Researcher: A phenylalanine sits on a helix near the C-terminus of our target, an aromatic ring in a strongly acidic chain. The target is a PKD domain-containing protein from Halorubrum, possibly just one domain of it.

Its sequence is: MDSLADLALGDVNLFNETEDVLTGTVTITGPGDETVLSESFELPPESDDEDTNENSDEDGVTAYEDVWTEPGTYEASVELDSESEVQGESTASESISIDNTSEEMLAIAFGMEEVDDAIGFMVGESLSDFAQA

The starting nanobody, numbered sequentially rather than by an antibody scheme, is: QVQLVESGGGLVQAGGSLRLSCAASGRIRSRYLMGWFRQAPGKEREFVAVVTHSGGETDYAHSVKGRFTISRDNAKNTVYLQMNSLKPEDTAVYYCAVFNPMIRDPSYYYWGQGTQVTVSS

Modelled complex:
Amino acid sequence: MDSLADLALGDVNLFNETEDVLTGTVTITGPGDETVLSESFELPPESDDEDTNENSDEDGVTAYEDVWTEPGTYEASVELDSESEVQGESTASESISIDNTSEEMLAIAFGMEEVDDAIGFMVGESLSDFAQA
Amino acid sequence: QVQLVESGGGLVQAGGSLRLSCAASGRIRSRYLMGWFRQAPGKEREFVAVVTHSGGETDYAHSVKGRFTISRDNAKNTVYLQMNSLKPEDTAVYYCAVFNPMIRDPSYYYWGQGTQVTVSS
């Protein structure tokens, strides 16, 4: 078992910072109204003491590659199963803009203390792009 | 809660070297980077170098690439910045940071208090 490098994730990344296993569905619609991602997930919370890459499932993270097809506006939505609410929320959606399909990625975060929303949507950049900020 | 303590700053002549250290305490989740930023007088804070939680990947601002090296000691939860071939334009307060790269707002970063580096010609 190999854990991914901390930042070498996919186009869309789910982060579970709660203490519960989360189950649900993520759906992303592209600029042409085509579904570019529709996946169910079961996402355990991140382990506190996982410091070995070989045996470390980076629990609390799931990534999806090859989602962006073109620059433009994408609609991202999450529907958690009824038993998986986060701070009373079971659904969330956000319109996001991807300008650089090779360097930008979406993070959907559950219960992250840095974000006020129970289910947050954030566009980030690859490690190589951080130096341009 | 993460707390960061920098050390190693000082006065050095151009062409010289310094090594900065940043010791972190508290839990650092795997999604966070550790890195260095700097702020010269009258300028905005700018990125210098970053390393992943595992220590496997690094990146640098163009202005320091080839001269600075970031590294991490996982056993001590400490990140280092080796600064070689220093130039007067490297003069700044250097800040250690722990941050989620997916959050673009630096007010959400964990910051150290900073350490002064002064490079005289």

Modeller: Every structure and every change in binding here is a prediction, not a measurement. The starting nanobody, our first incumbent, has no reliable pose on the target.

Researcher: What does Pro101Thr in CDR3 do?

Modeller: It ties with the incumbent in silico. Threonine should loosen the backbone, but neither version settles on the target, so there are no contacts to compare. Pro101 stays.

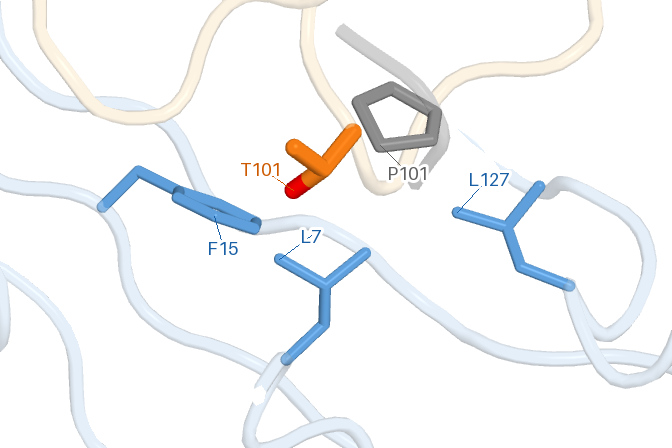
Pro101Thr with the old binder laid onto the new pose: old side chain gray, new one orange, and target Leu7, Phe15 and Leu127 blue. Each close-up shows one of several predicted models, with close polar atoms joined by dashes; the description keeps to bonds found in a majority of the models.

Researcher: And Arg29Lys+Tyr32Gly+Leu33Ile in CDR1?

Modeller: That design underperforms in silico and is dropped. It removes an aromatic ring and makes two conservative swaps, but with the pose still uncertain, contacts cannot explain the decline.

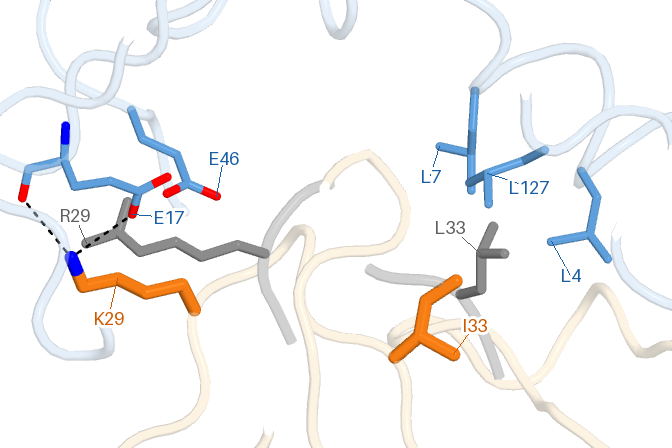
Arg29Lys and Leu33Ile near target Leu4, Leu7, Glu17, Glu46 and Leu127.

Researcher: What about Ser30Leu, also in CDR1?

Modeller: It is a better predicted binder and becomes the incumbent. A credible pose appears, with Leu30 resting against target Phe15, Glu46 and Val61 and its backbone hydrogen-bonded to Glu46. Leucine probably supplies a nonpolar anchor that the small, polar serine cannot.

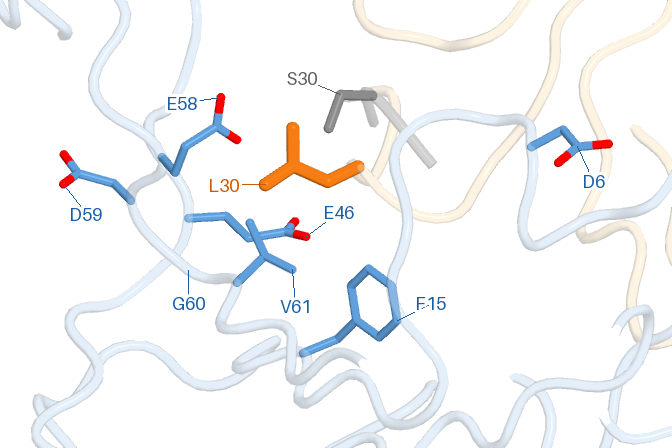
Ser30Leu among target residues including Phe15, Glu46 and Val61.

Researcher: How does Arg31Lys+Thr52Leu+Met102Phe fare on that background?

Modeller: It outperforms the incumbent in silico, and all three carry forward. Lys31 keeps arginine's salt bridges to target Glu17 and Glu114. In CDR2, Leu52 reaches target Leu9, where threonine had no lasting contact. In CDR3, Phe102 keeps methionine's contacts with target Met105, Ala107 and Met122, gives up Gly124, and adds Leu9, Phe15 and Leu106. Binder Pro101 leaves target Phe130. Broader hydrophobic packing plausibly helps, though no single substitution can take the credit.

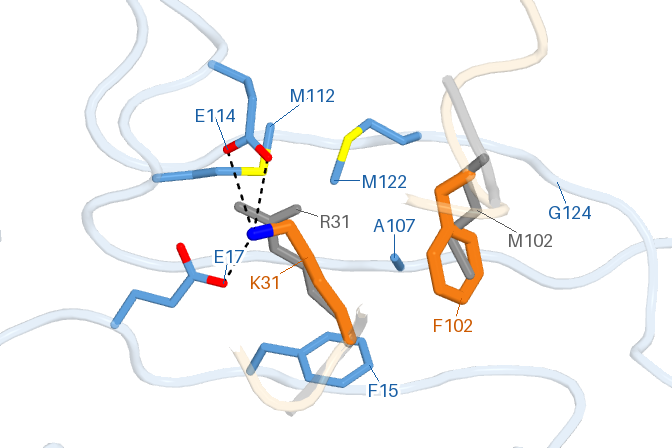
Met102Phe and Arg31Lys with target residues including Phe15, Glu17, Ala107, Glu114 and Met122.

Researcher: What comes of Val51Arg+Gly56Ala+Phe99Val?

Modeller: A better predicted binder, which takes over as incumbent. In CDR2, Arg51 only grazes target Leu127 and Ala56 meets target Asp6, where neither predecessor had a steady partner. Val99 in CDR3 touches target Phe130, as phenylalanine did. Elsewhere, binder Leu33 gains Phe130, Leu52 gains target Leu7, and Ser54 forms a backbone-to-backbone hydrogen bond with Leu7. The benefit may lie in how these neighbours settle.

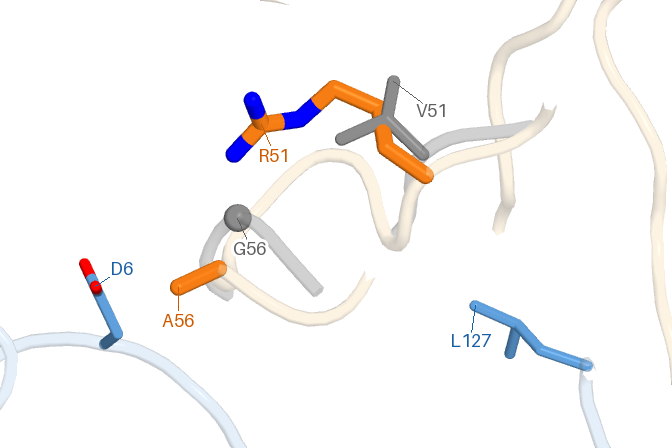
Gly56Ala and Val51Arg beside target Asp6 and Leu127.

Researcher: What if Lys31Arg restores the original residue there?

Modeller: The design underperforms in silico, so Lys31 stays. Both side chains form salt bridges with target Glu17 and Glu114 and lie against Phe15 and Met112. Binder Asn100 loses its hydrogen bond to Glu114, while Arg27 gains one to the backbone of target Ser47. The bulkier guanidinium may disturb its neighbours, but these contacts give no clear reason.

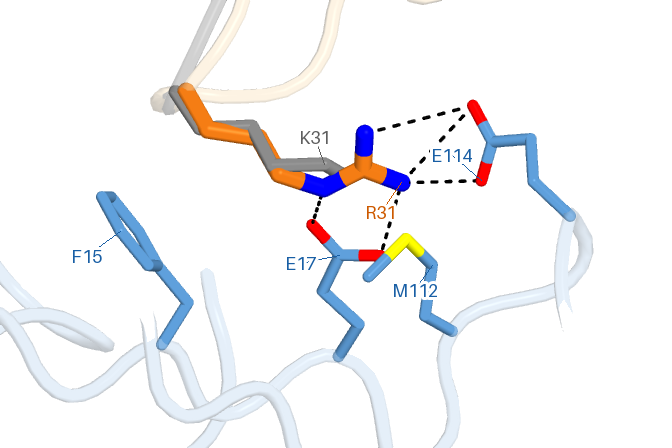
Lys31Arg with target Phe15, Glu17, Met112 and Glu114.

Researcher: And Leu30Ser+Leu33Phe+Val99Phe?

Modeller: It is a far poorer predicted binder and is discarded. Ser30 hydrogen-bonds to target Glu46 but lacks leucine's packing against Glu46 and Val61. Phe33 keeps target Leu127 and trades Phe130 for Leu9, while Phe99 still touches Phe130. Binder Asn100 again loses target Glu114. Removing the leucine anchor fits the earlier result at position 30, though the two new rings may contribute.

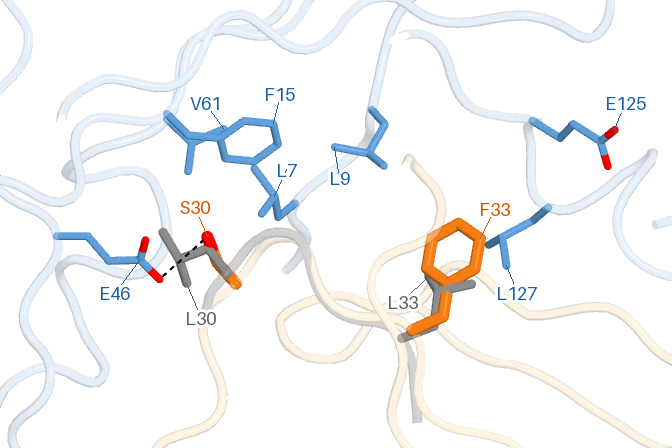
Leu30Ser and Leu33Phe near target Leu9, Glu46, Val61 and Leu127.

Researcher: What does Tyr32Asp in CDR1 give?

Modeller: It outperforms the incumbent by a wide margin in silico and replaces it. Tyr32 hydrogen-bonded to target Glu114, whereas Asp32 has no steady partner. The pose shifts: binder Lys31 loses its Glu114 salt bridge and packs against Glu17, Leu33 and Phe47 leave target Phe130, and framework Phe37 reaches target Gln132 and Ala133. Direct contacts do not explain why another acid helps against an acidic target. Perhaps it lets the nanobody settle into a better position.

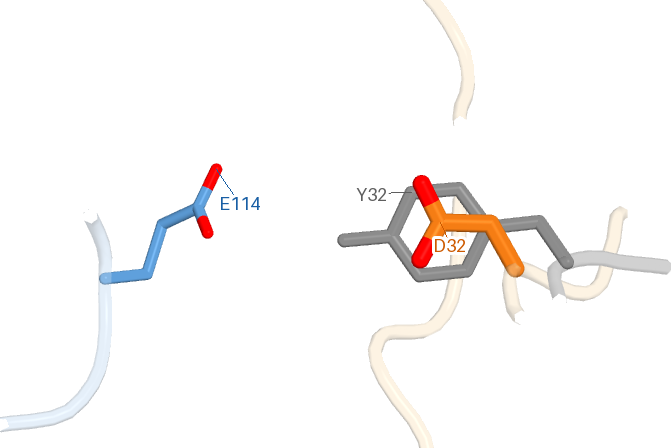
Tyr32Asp beside target Glu114.

Researcher: How about Ser54Leu in CDR2?

Modeller: Predicted binding is about the same, and Ser54 is retained. The backbone hydrogen bond to target Leu7 survives, although serine's packing against it goes. A main-chain bond can form with either side chain, which may explain the tolerance.

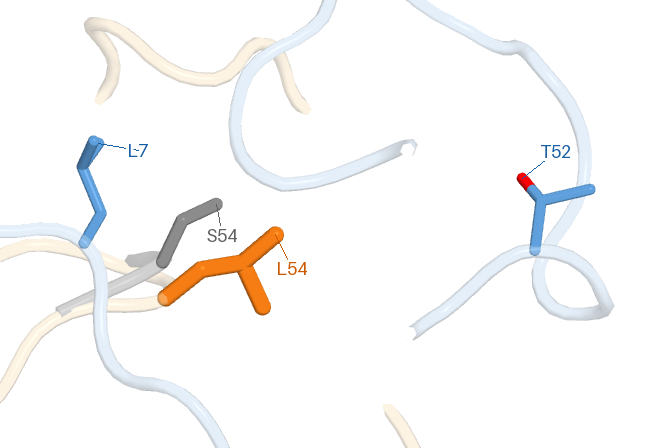
Ser54Leu with target Leu7 and Thr52.

Researcher: What happens with Arg27His+Leu30Met+Gly55Lys?

Modeller: That design badly underperforms in silico, so the incumbent holds. Arg27 bonded to the backbone of target Glu46 and Ser47, while His27 bonds only to Glu46. Met30 loses target Phe15 and the backbone bond to Glu46, spreading toward Asn16, Asp59 and Gly60. Lys55 reaches target Ser56 and Val61, where glycine merely brushed Asp6 and Leu7. In the shifted pose, binder Phe37 leaves the target's tail. Any of the three could be responsible.

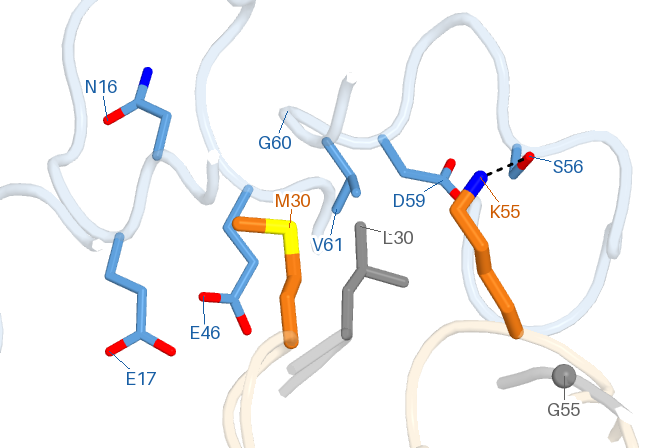
Leu30Met and Gly55Lys with target residues including Asn16, Glu46, Ser56 and Val61.

Researcher: And Ile28Leu+Thr58Ser+Tyr110Glu?

Modeller: It draws level in silico and is not adopted. Position 28 has no steady contact either way, position 58 still skims target Leu127, and Glu110 drops tyrosine's faint touch on target Glu114. Binder Val50 gains target Ala131, while Phe37 and Tyr109 lose contacts with the tail. All three positions look peripheral, which fits the outcome.

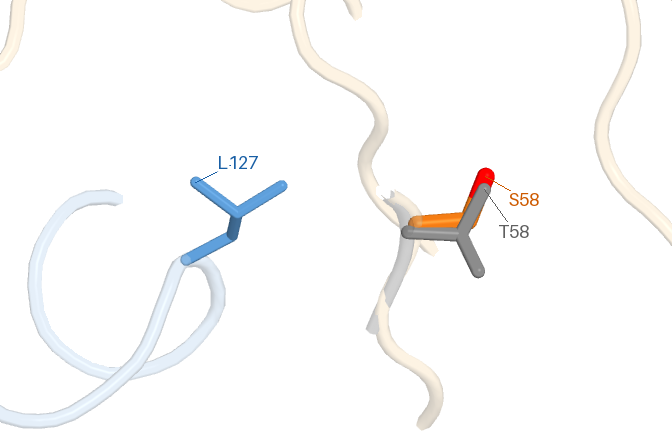
Thr58Ser next to target Leu127.

Researcher: What about Arg29His+Phe102Glu+Pro106Phe?

Modeller: It is a much poorer predicted binder, and we set it aside. No dependable pose remains. In the incumbent, Arg29 forms a salt bridge with target Glu46 and bonds to the backbone of Glu17, and Pro106 rests on target Gln132 and Ala133. Phe102 lies against target Ala107, Ile108, Ala109, Met112, Gly120, Phe121 and Met122. A carboxylate on that nonpolar patch should be costly, but the other substitutions disturb contact positions too.

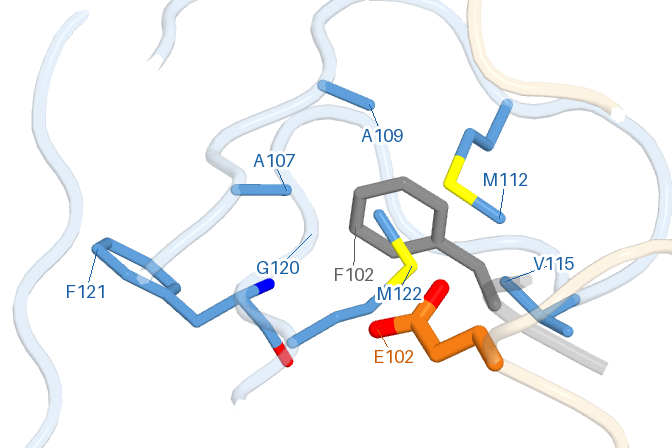
Phe102Glu with target Ala107, Ala109, Met112, Val115, Gly120, Phe121 and Met122.

Researcher: How does Gly26Glu+Gly55Asn+Phe102Gly do?

Modeller: It also underperforms heavily in silico and is rejected. Again there is no trustworthy pose. Gly26 hardly touched target Asp49, and Gly55 hardly touched Asp6 and Leu7, so losing the Phe102 ring is the likeliest cause. That remains an inference, since replacing glycines can also strain loops.

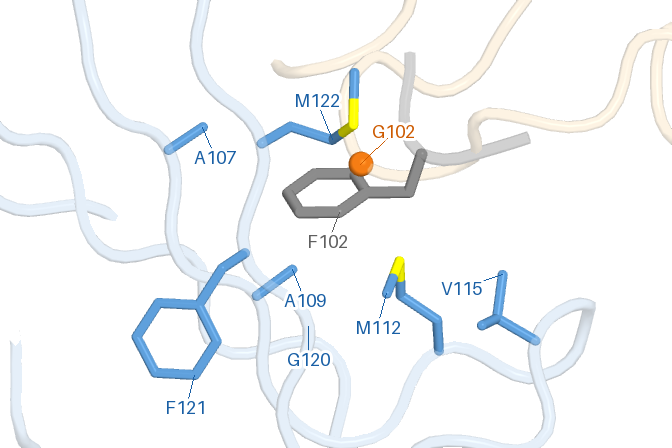
Phe102Gly, with the variant laid onto the earlier design's pose, near target Ala107, Met112, Phe121 and Met122.

Researcher: What does the binder's Asp59Gly do in CDR2?

Modeller: It makes a far poorer predicted binder, so Asp59 stays. The aspartate hydrogen-bonds to target Ser126 and Ser128, including the Ser128 backbone. Glycine does none of this and only grazes Leu127. The pose shifts, and binder Leu30 loses target Phe15 while Phe102 picks it up. Those polar bonds apparently help hold the whole binder in register.

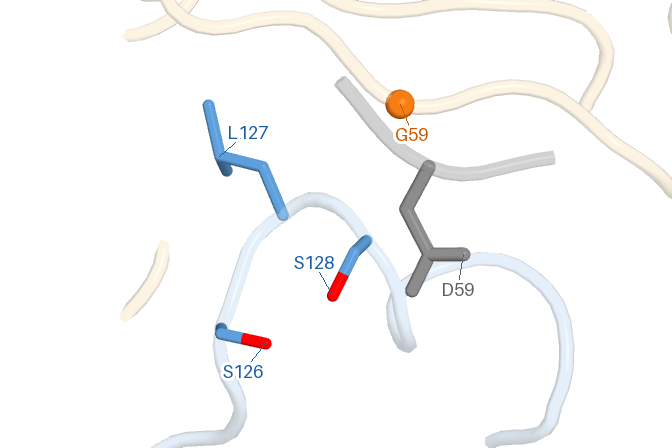
Asp59Gly beside target Ser126, Leu127 and Ser128.

Researcher: And Asp59Leu at the same position?

Modeller: It too underperforms by a large margin in silico and is not kept. Leu59 touches target Asp2 and Leu127 in a different pose, without the serine hydrogen bonds. Leucine is close to aspartate in size, so this spot seems to need hydrogen-bond acceptors and not simply bulk.

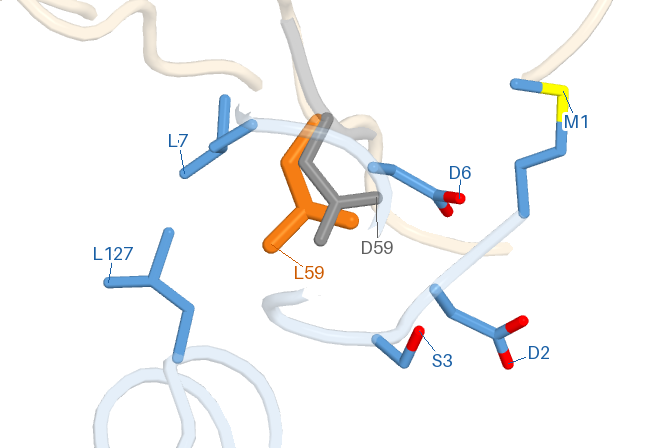
Asp59Leu, with the old binder laid onto the new pose, near target Asp2, Leu7 and Leu127.

Researcher: What is the result of Arg27Tyr+Gly55His+Val99Tyr?

Modeller: A poorer predicted binder, leaving the incumbent in place. Tyr27 bonds to target Glu46 and touches Asp48, but lacks arginine's bond to the Ser47 backbone. His55 meets target Ala8, and Tyr99 keeps valine's contact with Ala131. Binder Arg29 and Leu30 lose their backbone bonds to target Glu17 and Glu46, respectively, and binder Asp32 comes near the like-charged Glu17. A disturbed CDR1 may outweigh the new packing.

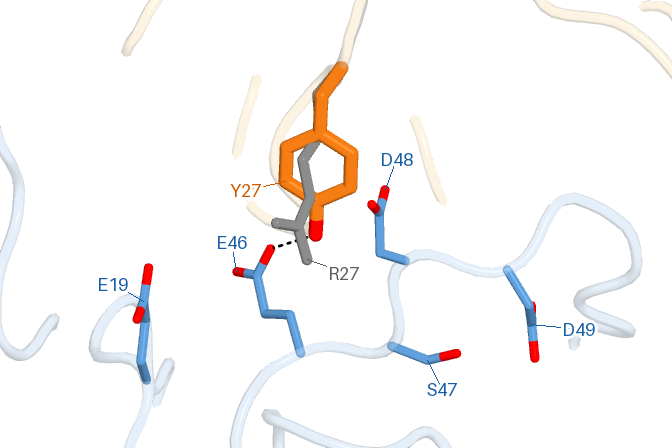
Arg27Tyr with target Glu19, Glu46, Ser47, Asp48 and Asp49.

Researcher: How about Arg27Pro+Lys31Asn+Thr58Ala?

Modeller: It severely underperforms in silico and is dropped. Pro27 cannot donate arginine's hydrogen bonds and has no stable contact. Asn31 hydrogen-bonds to target Glu17 but loses the salt bridge and the contact with Met112. Ala58, like threonine, just brushes target Leu127. As the pose shifts, binder Arg29 swaps its salt bridge from target Glu46 to Glu114, and Leu30 leaves Phe15. Removing two positive charges beside so many acids is a plausible cause.

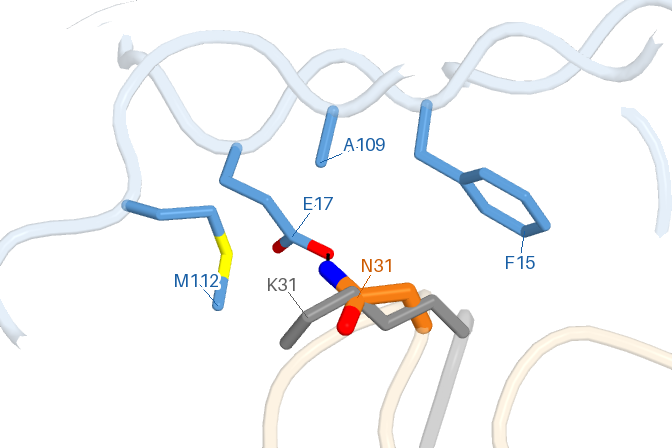
Lys31Asn with target Phe15, Glu17, Ala109 and Met112.

Researcher: Which design is best overall?

Modeller: The incumbent, carrying Ser30Leu+Arg31Lys+Tyr32Asp+Val51Arg+Thr52Leu+Gly56Ala+Phe99Val+Met102Phe. It is a far better predicted binder than the start, and its interface is modelled with confidence.

Its sequence is: QVQLVESGGGLVQAGGSLRLSCAASGRIRLKDLMGWFRQAPGKEREFVAVRLHSGAETDYAHSVKGRFTISRDNAKNTVYLQMNSLKPEDTAVYYCAVVNPFIRDPSYYYWGQGTQVTVSS

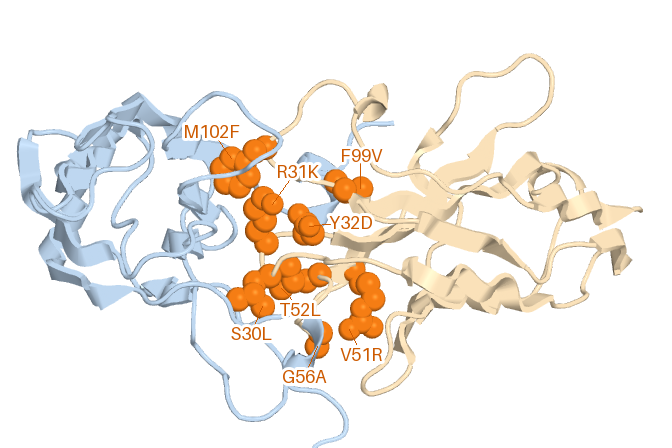
The whole final complex, target pale blue and binder pale orange, with side chains that differ from the start as orange spheres.

Researcher: So what does this target want from a binder?

Modeller: The predictions favor nonpolar anchors with well-placed charges around them. Single substitutions support leucine at binder position 30, against target Phe15 and Val61, and aspartate at 59, accepting hydrogen bonds from target Ser126 and Ser128. They also favor lysine over arginine at 31, by target Glu17, and aspartate over tyrosine at 32, apparently for an indirect reason.

Combined substitutions suggest an aromatic ring at 102 for the target patch around Ala107, Met112 and Met122, and arginines at 27 and 29 facing the acidic Glu46 and Glu17 loops. In the model, binder Leu52 covers target Leu7 and Leu9, while Pro101 meets Phe130, the helical phenylalanine we began with.

Positions 28, 54, 58 and 110 tolerate the changes tried. The predictions argue against a charge or glycine at 102, serine at 30, stripping positive charges from CDR1, and replacing binder Asp59 with a side chain that cannot hydrogen-bond.